Designing a nanobody against a Shewanella orphan protein

The target is an orphan protein from Shewanella, or possibly one domain of it: MNEQQMQLTLLARLEPGCLGPDGLSHIAAFCALAQRSVQALAPGVCQWRLEPRLDKTLPELEFSIANRQLSREQADRYLELFDLEIDSLEERFHTKIAQLINQFLARQG

The starting nanobody and first template, numbered sequentially along its chain: QVQLVESGGGLVQPGGSLRLSCAASGFTLDNYIVAWFRQAPGKEREGVSWLDVEDGSKTYVDSVKDRFTISRHNANNTVYLQMNMLKPEDTAIYYCAAIDMGRIETSPTLDYYWGQGTQVTVSS

Folding the sequences together gives this model.
């Protein structure tokens, strides 16, 4: 509520195949849970939204601030205001997602 | 010359008030987001308040909500941060930034201007 207008929104799309052959049936619930976990990445600066990547023509990451879409370069410039870098942030994001995927797969048995 | 200049900082007792100014020269704030940041010693820089100059929408971090008010005076190209009920934890250097939202679709980057900062000290 209080932080969304100042935050860089990162919309990340995840491939259902990352969850195995039945990934399509699980990907929406996975994105909802993973979204809560990744909010700890750059809290107060970034707002993460996760959704399934069902249309492969859509990018894996989109950036916006104040409902205005930004390019990756523009997002990186915005992050510089907070002494952050997009490449480093994306690496942390992918590391966290990989951990959550492994936890999901382990629970599936 | 293009610049942002902050002013209005100073020493104040807890419960006091200060009004910070962010004056732009060499450009107009139309189509900018004007944001106040602060950085206390040993802490990371944090956003405090944001004003979308085009539509007038305003945002505050929770710790300053209901105590700080951001506003703009169109005639003098200046954004203000009214700070009431000041607390020792508000002590910091306060910076304003003007973020160019008007060139998002034509620029390969995101341009912004920073001020030099103004010190706010809240102490007994």
């Amino acid at each position: 509520m209080n932080e969304q207008q100042m935050q860089l929104t990162l919309l990340a799309r995840l491939e259902p195949g990352c969850l195995g052959p039945d990934g399509l049936s699980h990907i929406a619930a996975f994105c909802a849970l993973a979204q809560r976990s990744v909010q700890a990445l750059a809290p107060g600066v970034c707002q993460w939204r996760l959704e399934p990547r069902l249309d492969k023509t859509l990018p894996e990451l989109e950036f916006s601030i104040a409902n205005r879409q930004l390019s990756r370069e523009q997002a990186d410039r915005y992050l510089e205001l907070f002494d952050l870098e997009i490449d480093s942030l994306e690496e942390r994001f992918h590391t966290k997602i990989a951990q959550l995927i492994n936890q999901f797969l382990a629970r599936q048995g | 010359q293009v610049q942002l200049v902050e002013s209005g900082g100073g020493l104040v007792q807890p419960g006091g008030s200060l009004r910070l100014s962010c004056a732009a020269s060499g450009f107009t704030l139309d189509n900018y987001i004007v944001a106040w940041f602060r950085q206390a010693p040993g802490k990371e820089r944090e956003g405090v308040s944001w004003l979308d100059v085009e539509d007038g929408s305003k945002t505050y971090v929770d710790s300053v909500k209901d105590r700080f008010t951001i506003s703009r005076h169109n005639a003098n190209n200046t954004v203000y941060l009214q700070m009431n009920m000041l607390k020792p934890e508000d002590t910091a250097i306060y910076y304003c930034a003007a973020i160019d939202m008007g060139r998002i679709e034509t620029s390969p980057t995101l341009d912004y201007y920073w001020g030099q900062g103004t010190q706010v000290t809240v102490s007994s």

All structures and binding effects here are computed rather than measured.

Q: Binder Leu110 packs against target Gln74, Arg77 and Tyr78, and its backbone hydrogen-bonds to Arg77. Binder Thr109 bonds to target Gln74 through its backbone, while Ile33 has no stable contact. What happens to predicted binding with Ile33Val, Thr109Ser and Leu110Arg?

A: Predicted binding deteriorates sharply, and no reliable bound arrangement emerges. A plausible cause is replacing a well-packed leucine with a positive charge beside target Arg77, although the trial cannot separate the three changes.

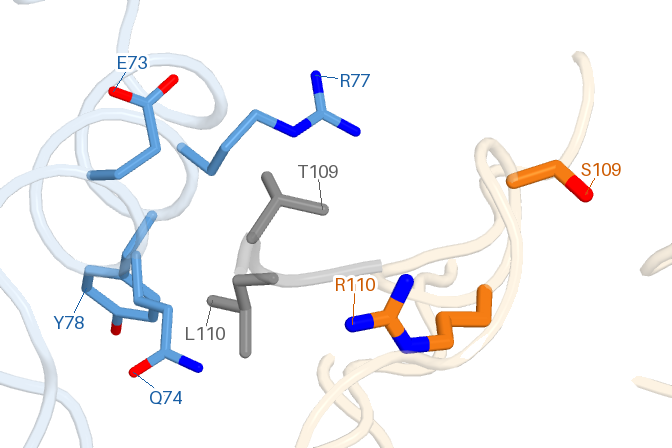
Leu110Arg and Thr109Ser are overlaid on the template pose, with old side chains gray, new ones orange, and target Glu73, Gln74, Arg77 and Tyr78 blue. The close-ups each come from a single predicted structure, whose polar contacts are dashed; the text goes by what most predictions agree on, which may be fewer bonds.

Q: Binder Asp52 makes no lasting contact, while Ile104 rests on target Leu70 and uses its backbone to hydrogen-bond to target Gln74. What is the expected outcome of Asp52Tyr and Ile104Leu?

A: Binding is predicted to improve greatly, and this design becomes the template. Tyr52 meets target Ala66 and hydrogen-bonds to target Arg68. Leu104 keeps the old contacts and also packs against Arg68. Either change may help, since tyrosine reaches farther than aspartate and leucine branches farther from the backbone than isoleucine.

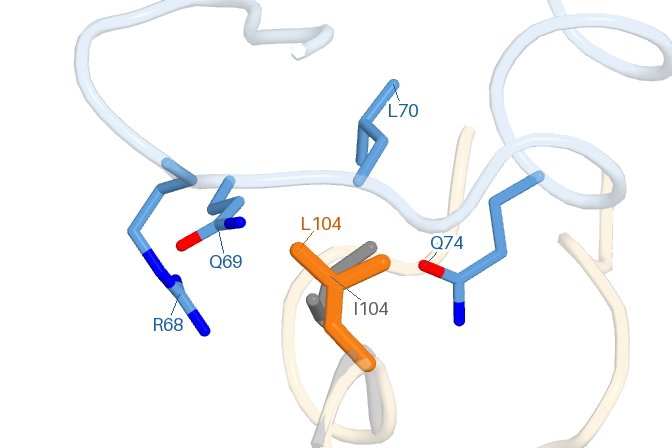
Ile104Leu is shown with target Arg68, Gln69, Leu70 and Gln74.

Q: Binder Tyr52 touches target Ala66 and Arg68, and binder Thr109 bonds to Gln74. Binder Tyr112 lies against target Arg77 and Leu81 and hydrogen-bonds to Glu80. What do Tyr52Asn, Thr109Glu and Tyr112Leu do to predicted affinity?

A: They greatly reduce it in the model. Asn52 only grazes target Met6, and Glu109 only grazes target Gln74. Leu112 keeps the packing but has no hydroxyl to bond with, and binder Asp62 now sits near the similarly negative target Glu3. The lost hydrogen bonds probably contribute.

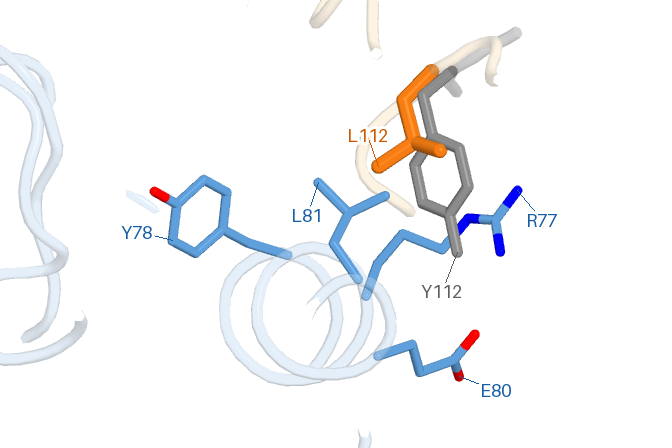
Tyr112Leu is shown with target Arg77, Tyr78, Glu80 and Leu81.

Q: Binder Ser57 has no consistent contact, while Leu110 and Tyr112 cover the target helix from Gln74 to Leu81. Would you expect Ser57Arg, Leu110Val and Tyr112Asn to help?

A: No, they are predicted to hinder engagement severely, and the model cannot place the binder with confidence. Shortening both helix-facing side chains probably removes important packing, though the new arginine may also matter.

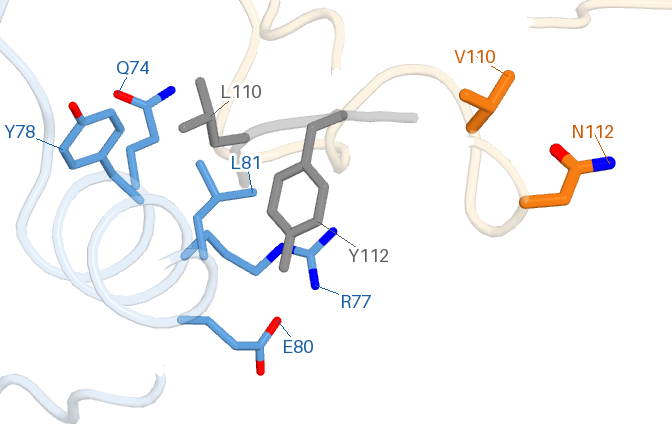
Leu110Val and Tyr112Asn are overlaid on the template pose beside target Gln74, Arg77, Tyr78, Glu80 and Leu81.

Q: Binder Ile33 just brushes target Ile65, and binder Tyr32 and Lys58 have no stable contacts. Do Tyr32Phe, Ile33Leu and Lys58Thr bring about stronger predicted binding?

A: Yes, computed binding is stronger, and all three changes carry forward into the new template. Leu33 packs against target Ile65, Thr58 lightly touches target Met6, and Phe32 stays out of contact. A closer hydrophobic fit at position 33 is a reasonable explanation, but that change is not tested alone.

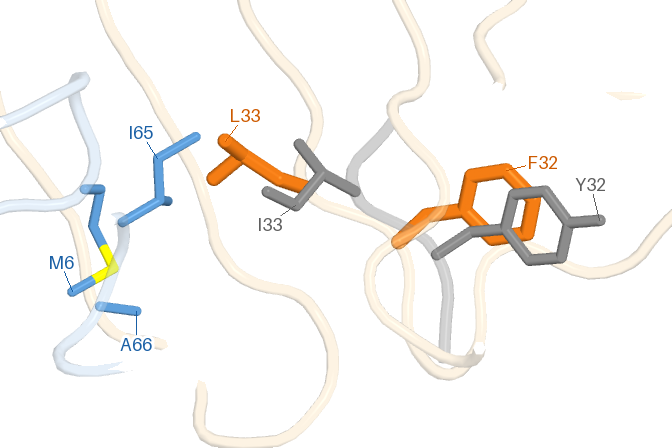
Ile33Leu and Tyr32Phe are shown with target Met6, Ile65 and Ala66.

Q: The backbone of binder Ser107 hydrogen-bonds to target Gln74, while binder Glu54 and Asp111 have no regular partners on the target. Do Glu54Pro, Ser107Asp and Asp111Ile tighten or loosen the modelled complex?

A: Neither. Predicted binding is about the same, so the template stays. Asp107 keeps the bond, presumably because it does not depend on the side chain, and the other two positions remain uninvolved.

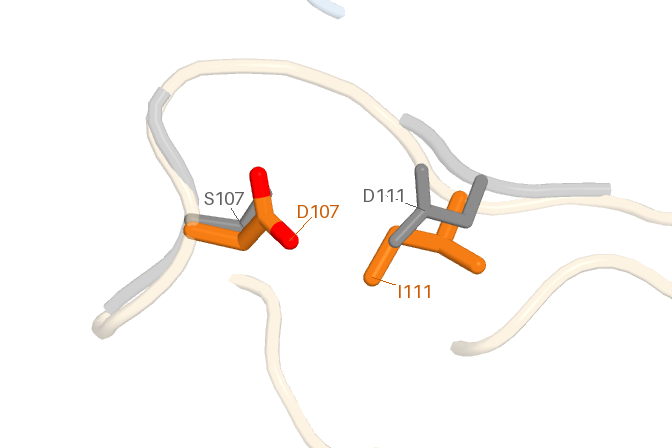
Ser107Asp and Asp111Ile are shown with no target residue close enough to draw.

Q: Binder Thr59 packs against target Met6 and bonds to its backbone, binder Glu105 forms a salt bridge with target Arg68, and binder Leu110 sits among target Gln74, Arg77 and Tyr78. What happens with Thr59Ser, Glu105Arg and Leu110Phe?

A: Binding is predicted to deteriorate. Ser59 touches target Glu3 and Met6 without the hydrogen bond, and Arg105 loses the salt bridge. Phe110 reaches on to target Ile65 and Leu70, and binder Lys65 pairs with target Glu3, but binder Val61, Met101 and Thr109 lose contacts. Charge reversal near Arg68 and a bulkier ring may together outweigh the gains.

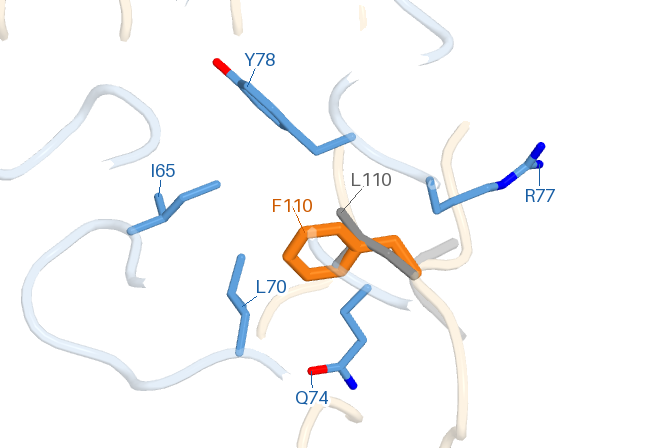
Leu110Phe is shown with target Ile65, Leu70, Gln74, Arg77 and Tyr78.

Q: Binder Leu104 lies against target Arg68 and Leu70, and binder Pro108 skims target Glu73. How are Leu104Asp and Pro108Arg expected to compare with the template?

A: Predicted binding is impaired. Asp104 keeps its backbone bond to target Gln74 but loses the packing, and binder Glu105 loses its salt bridge to target Arg68. Arg108 still only skims Glu73. The likelier cause is the short, charged aspartate, a poor partner for a greasy surface.

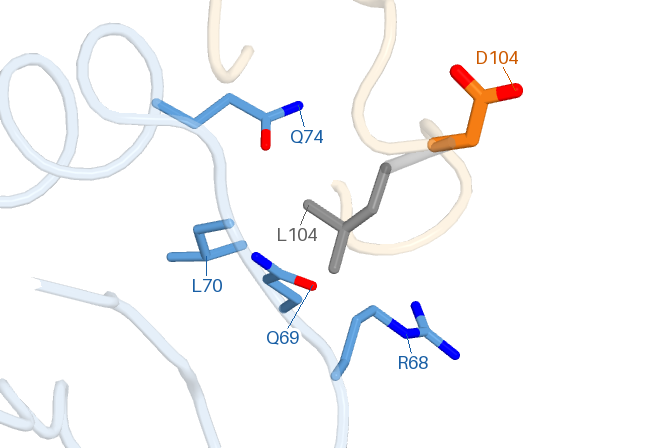
Leu104Asp is shown with target Arg68, Gln69, Leu70 and Gln74.

Q: Binder Phe32, Thr106 and Asp111 make no sustained contact with the target. What do Phe32Tyr, Thr106Ser and Asp111Ile do to predicted affinity?

A: They leave computed affinity about where it is. None of the new residues engages the target. The backbone bond from binder Leu110 to target Arg77 disappears, which suggests that this bond is dispensable.

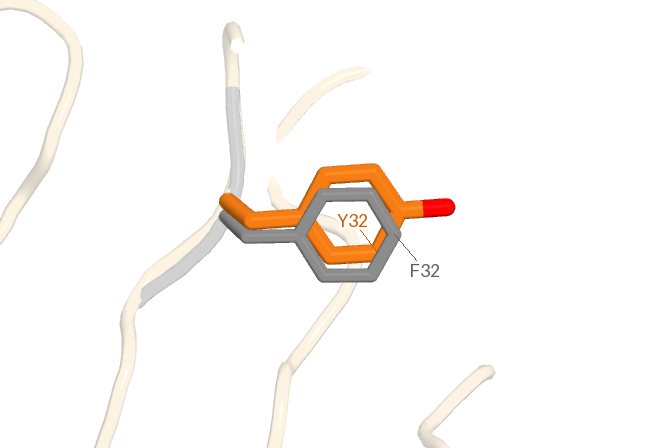
Phe32Tyr is shown with no target residue within drawing range.

Q: Binder Leu33 meets target Ile65, binder Ala97 meets target Leu81, and binder Tyr112 covers target Arg77 and Leu81 while hydrogen-bonding to Arg77. Would you expect Leu33Tyr, Ala97Pro and Tyr112Lys to help?

A: No, predicted engagement is far poorer, with no dependable pose to inspect. Lysine could be repelled by target Arg77, proline could distort the base of the binder's CDR3 loop, and tyrosine could crowd target Ile65.

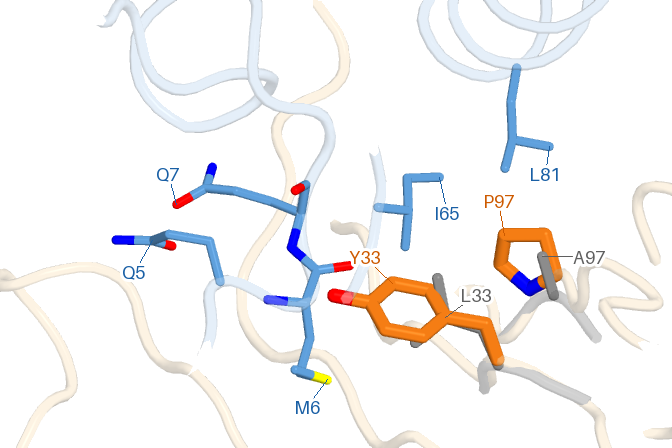
Leu33Tyr and Ala97Pro are overlaid on the template pose near target Met6, Gln7, Ile65 and Leu81.

Q: Neither Phe32 nor Asp111 of the binder holds a contact with the target. Do Phe32Tyr and Asp111Thr bring about stronger predicted binding?

A: No, computed binding roughly matches the template. Both positions stay off the interface, which probably explains their tolerance. Binder Tyr112 gives up a hydrogen bond to target Arg77 but keeps its packing and its bond to that residue's backbone.

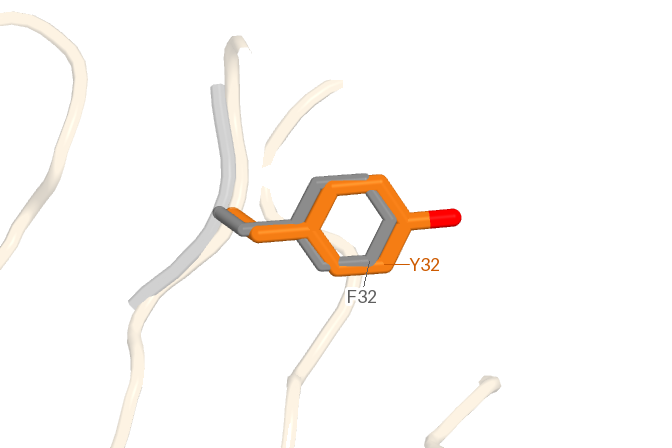
Phe32Tyr appears without any target residue near enough to draw.

Q: Binder Ile99 nestles against target Tyr78 and Leu81, and binder Leu110 against target Gln74, Arg77 and Tyr78. In the model, do Ile99Gln and Leu110Tyr tighten or loosen the complex?

A: They loosen the modelled complex greatly, leaving its geometry uncertain. Both positions face target Tyr78 in the template, so a polar amide at one and a large ring at the other may spoil the same hydrophobic patch.

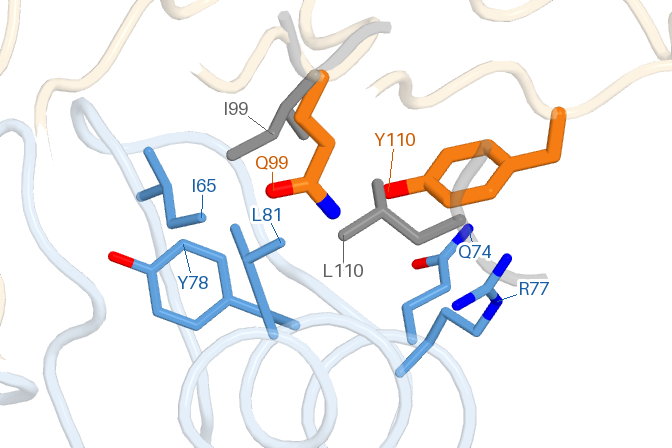
Leu110Tyr and Ile99Gln are overlaid on the template pose with target Ile65, Gln74, Arg77, Tyr78 and Leu81.

Q: Binder Ile99 touches target Tyr78 and Leu81, binder Leu104 touches target Arg68, Leu70 and Gln74, and binder Tyr112 touches target Arg77 and Leu81. What happens with Ile99Pro, Leu104Tyr and Tyr112Ser?

A: Predicted binding deteriorates badly, and the binder docks differently. Pro99 retains only target Leu81, Tyr104 moves to target Glu73 and Arg77, and Ser112 has no firm contact. Losing so much packing against the helix probably destabilizes the original arrangement.

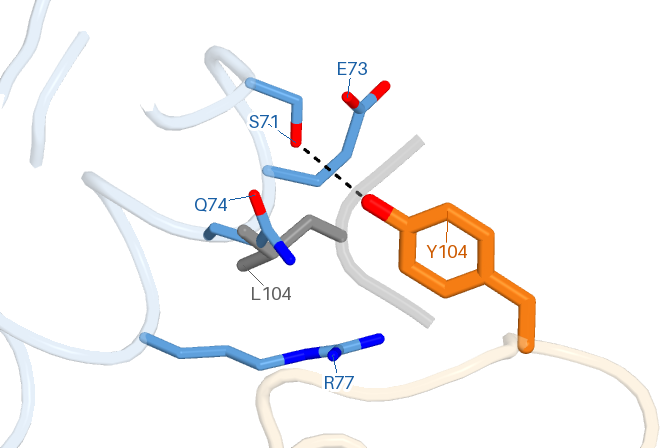
Leu104Tyr is shown with the template laid onto the variant's pose, beside target Ser71, Glu73, Gln74 and Arg77.

Q: Binder Trp50 lies against target Met6 and Gln7 and hydrogen-bonds to Tyr78, while binder Leu104 covers target Arg68 and Leu70. What is the expected outcome of Trp50Arg and Leu104Tyr?

A: Binding is predicted to be heavily impaired, and no convincing complex forms. A flexible, charged arginine is probably a poor substitute for tryptophan's broad ring, though tyrosine at 104 may share the blame.

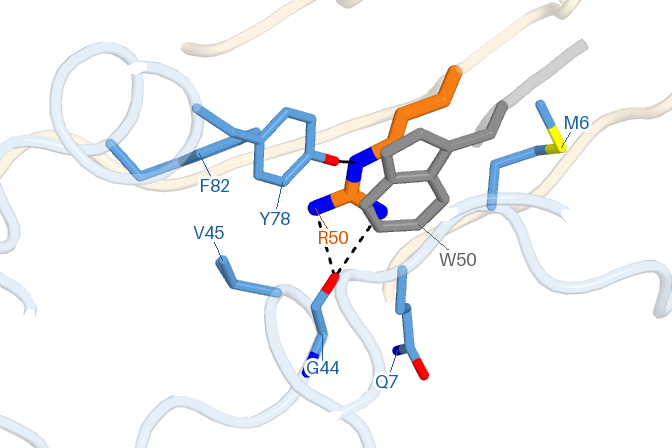
Trp50Arg is shown with target Met6, Gln7, Gly44, Val45, Tyr78 and Phe82.

Q: Binder Thr58 grazes target Met6, binder Ala97 packs against target Leu81, and binder Leu110 rests on target Gln74, Arg77 and Tyr78. What do Thr58Ala, Ala97Val and Leu110Phe do to predicted affinity?

A: They lower computed affinity by a wide margin. Ala58 loses contact and Val97 hardly meets Leu81, although Phe110 adds target Leu70. Binder Gly47, Trp50 and Ser57 lose contacts with target Gly44, Gln7 and Met6, respectively. The larger side chains may lever that side of the interface apart.

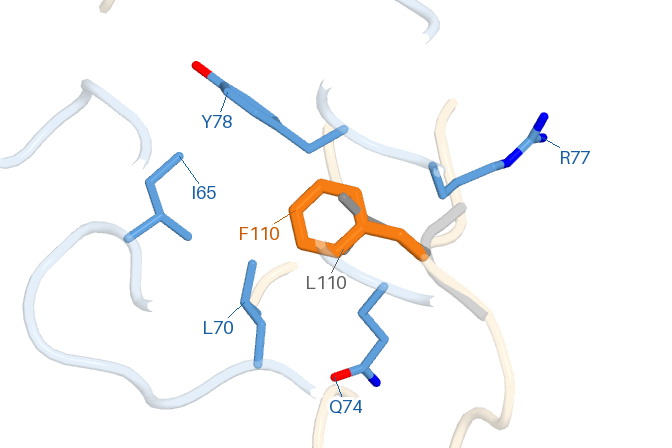
Leu110Phe appears among target Ile65, Leu70, Gln74, Arg77 and Tyr78.

Q: Binder Ile99 contacts target Tyr78 and Leu81, and the backbone of binder Ser107 bonds to target Gln74. Would you expect Ile99Val and Ser107Ala to help?

A: No, modelled engagement seems unaffected. Val99 keeps Tyr78 but lets go of Leu81, Ala107 preserves the backbone bond, and binder Thr59 picks up target Gln7. A slightly smaller hydrophobic residue appears sufficient at 99.

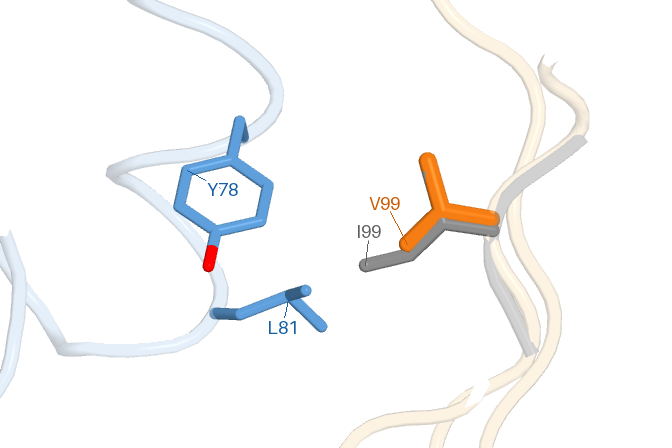
Ile99Val is shown with target Tyr78 and Leu81.

Q: Binder Trp50 engages target Met6, Gln7 and Tyr78, binder Leu104 covers target Arg68 and Leu70, and binder Tyr112 covers target Arg77 and Leu81. Do Trp50His, Leu104Trp and Tyr112Glu bring about stronger predicted binding?

A: No, computed binding weakens drastically, and the binder's placement is unresolved. Histidine offers less surface at 50, and tryptophan may be too large at 104. Glutamate could in principle pair with Arg77, but would hardly replace a ring against Leu81.

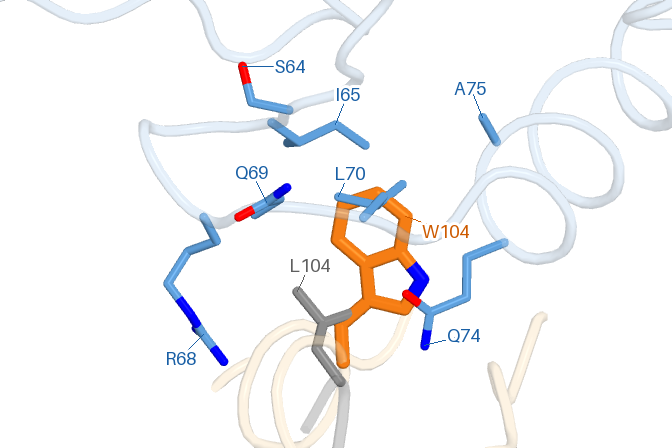
Leu104Trp is overlaid on the template pose near target Ile65, Arg68, Leu70 and Gln74.

Q: Binder Phe32, Glu54 and Asp111 have no persistent target contacts. Do Phe32Tyr, Glu54Ala and Asp111Ile tighten or loosen the modelled complex?

A: Neither, as predicted binding is essentially unchanged. The replacements also stay clear of the target, so these two negative charges seem to matter little.

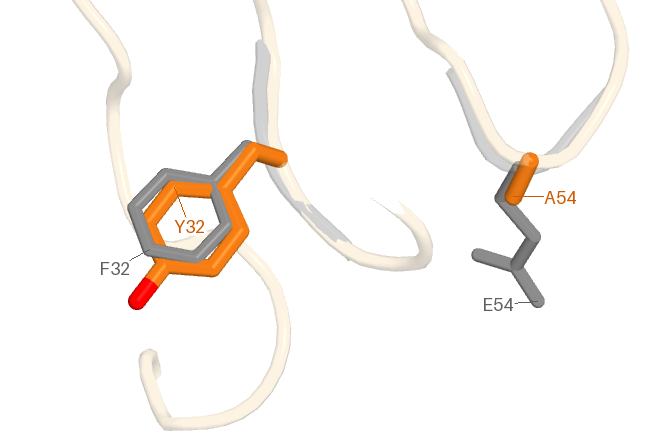
Phe32Tyr and Glu54Ala are shown with no target residue close enough to include.

Q: Binder Leu33 packs against target Ile65, and the backbone of binder Thr109 bonds to target Gln74. What happens with Leu33Val and Thr109Leu?

A: Predicted binding falls steeply. Val33 touches target Met6 instead of Ile65, and Leu109 trades its backbone bond for packing against target Glu73 and Arg77. Binder Trp50 also loses its hydrogen bond to target Tyr78. The changes may shift how the binder sits, so even a backbone contact can be vulnerable to side-chain changes.

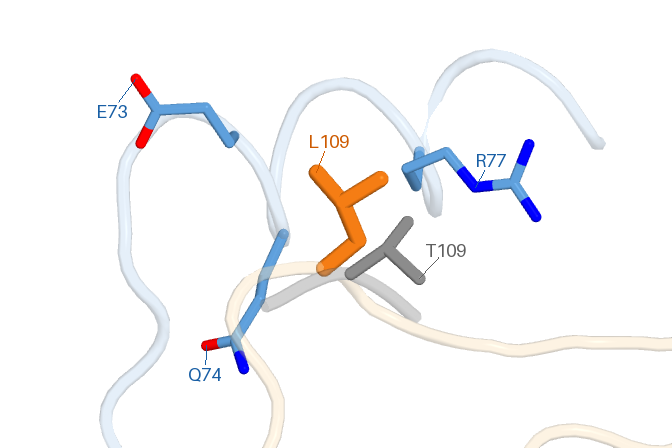
Thr109Leu is shown with target Glu73, Gln74 and Arg77.

The best design overall is the template from the fifth trial, carrying Tyr32Phe, Ile33Leu, Asp52Tyr, Lys58Thr and Ile104Leu. It is predicted to bind far better than the start, and its interface is modelled with confidence.

Its sequence is: QVQLVESGGGLVQPGGSLRLSCAASGFTLDNFLVAWFRQAPGKEREGVSWLYVEDGSTTYVDSVKDRFTISRHNANNTVYLQMNMLKPEDTAIYYCAAIDMGRLETSPTLDYYWGQGTQVTVSS

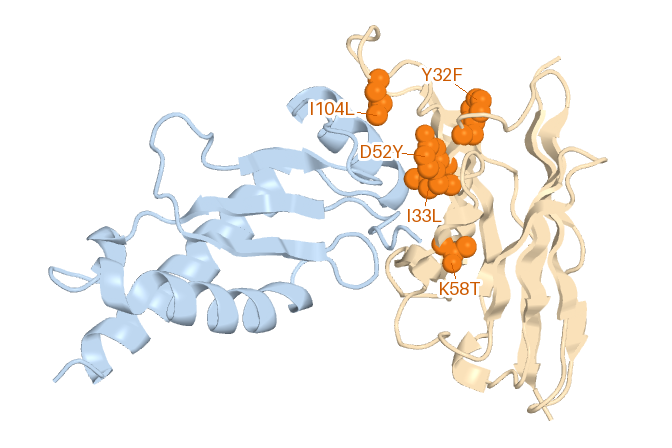
The whole complex shows the target in pale blue and the binder in pale orange, with side chains that differ from the start as orange spheres.

The predictions favor a binder that covers the target helix around Gln74, Arg77, Tyr78 and Leu81 with closely fitted, mostly hydrophobic side chains. On the binder, that means leucine at 110, tyrosine at 112, a small alanine at 97, and isoleucine or valine at 99. Binder framework residues Phe37, Arg45 and Trp114 add contacts around target Leu81, although no trial tests them.

Around target Ile65, Arg68 and Leu70, the predictions favor binder leucines at 33 and 104, a hydrogen-bonding tyrosine at 52 and a negative charge at 105. Binder Trp50 and Thr59 hold target Met6, with the tryptophan also bonding to target Tyr78. Binder positions 32, 54, 106, 107 and 111 tolerate the replacements tried, while Thr109 is best kept.

Designs fare worse in the model when they bring positive charge near target Arg68 or Arg77, put polar residues or large rings in place of the fitted aliphatic ones, or replace binder Trp50 or Tyr112. Because every trial combines changes, each of these preferences remains an inference about the individual position.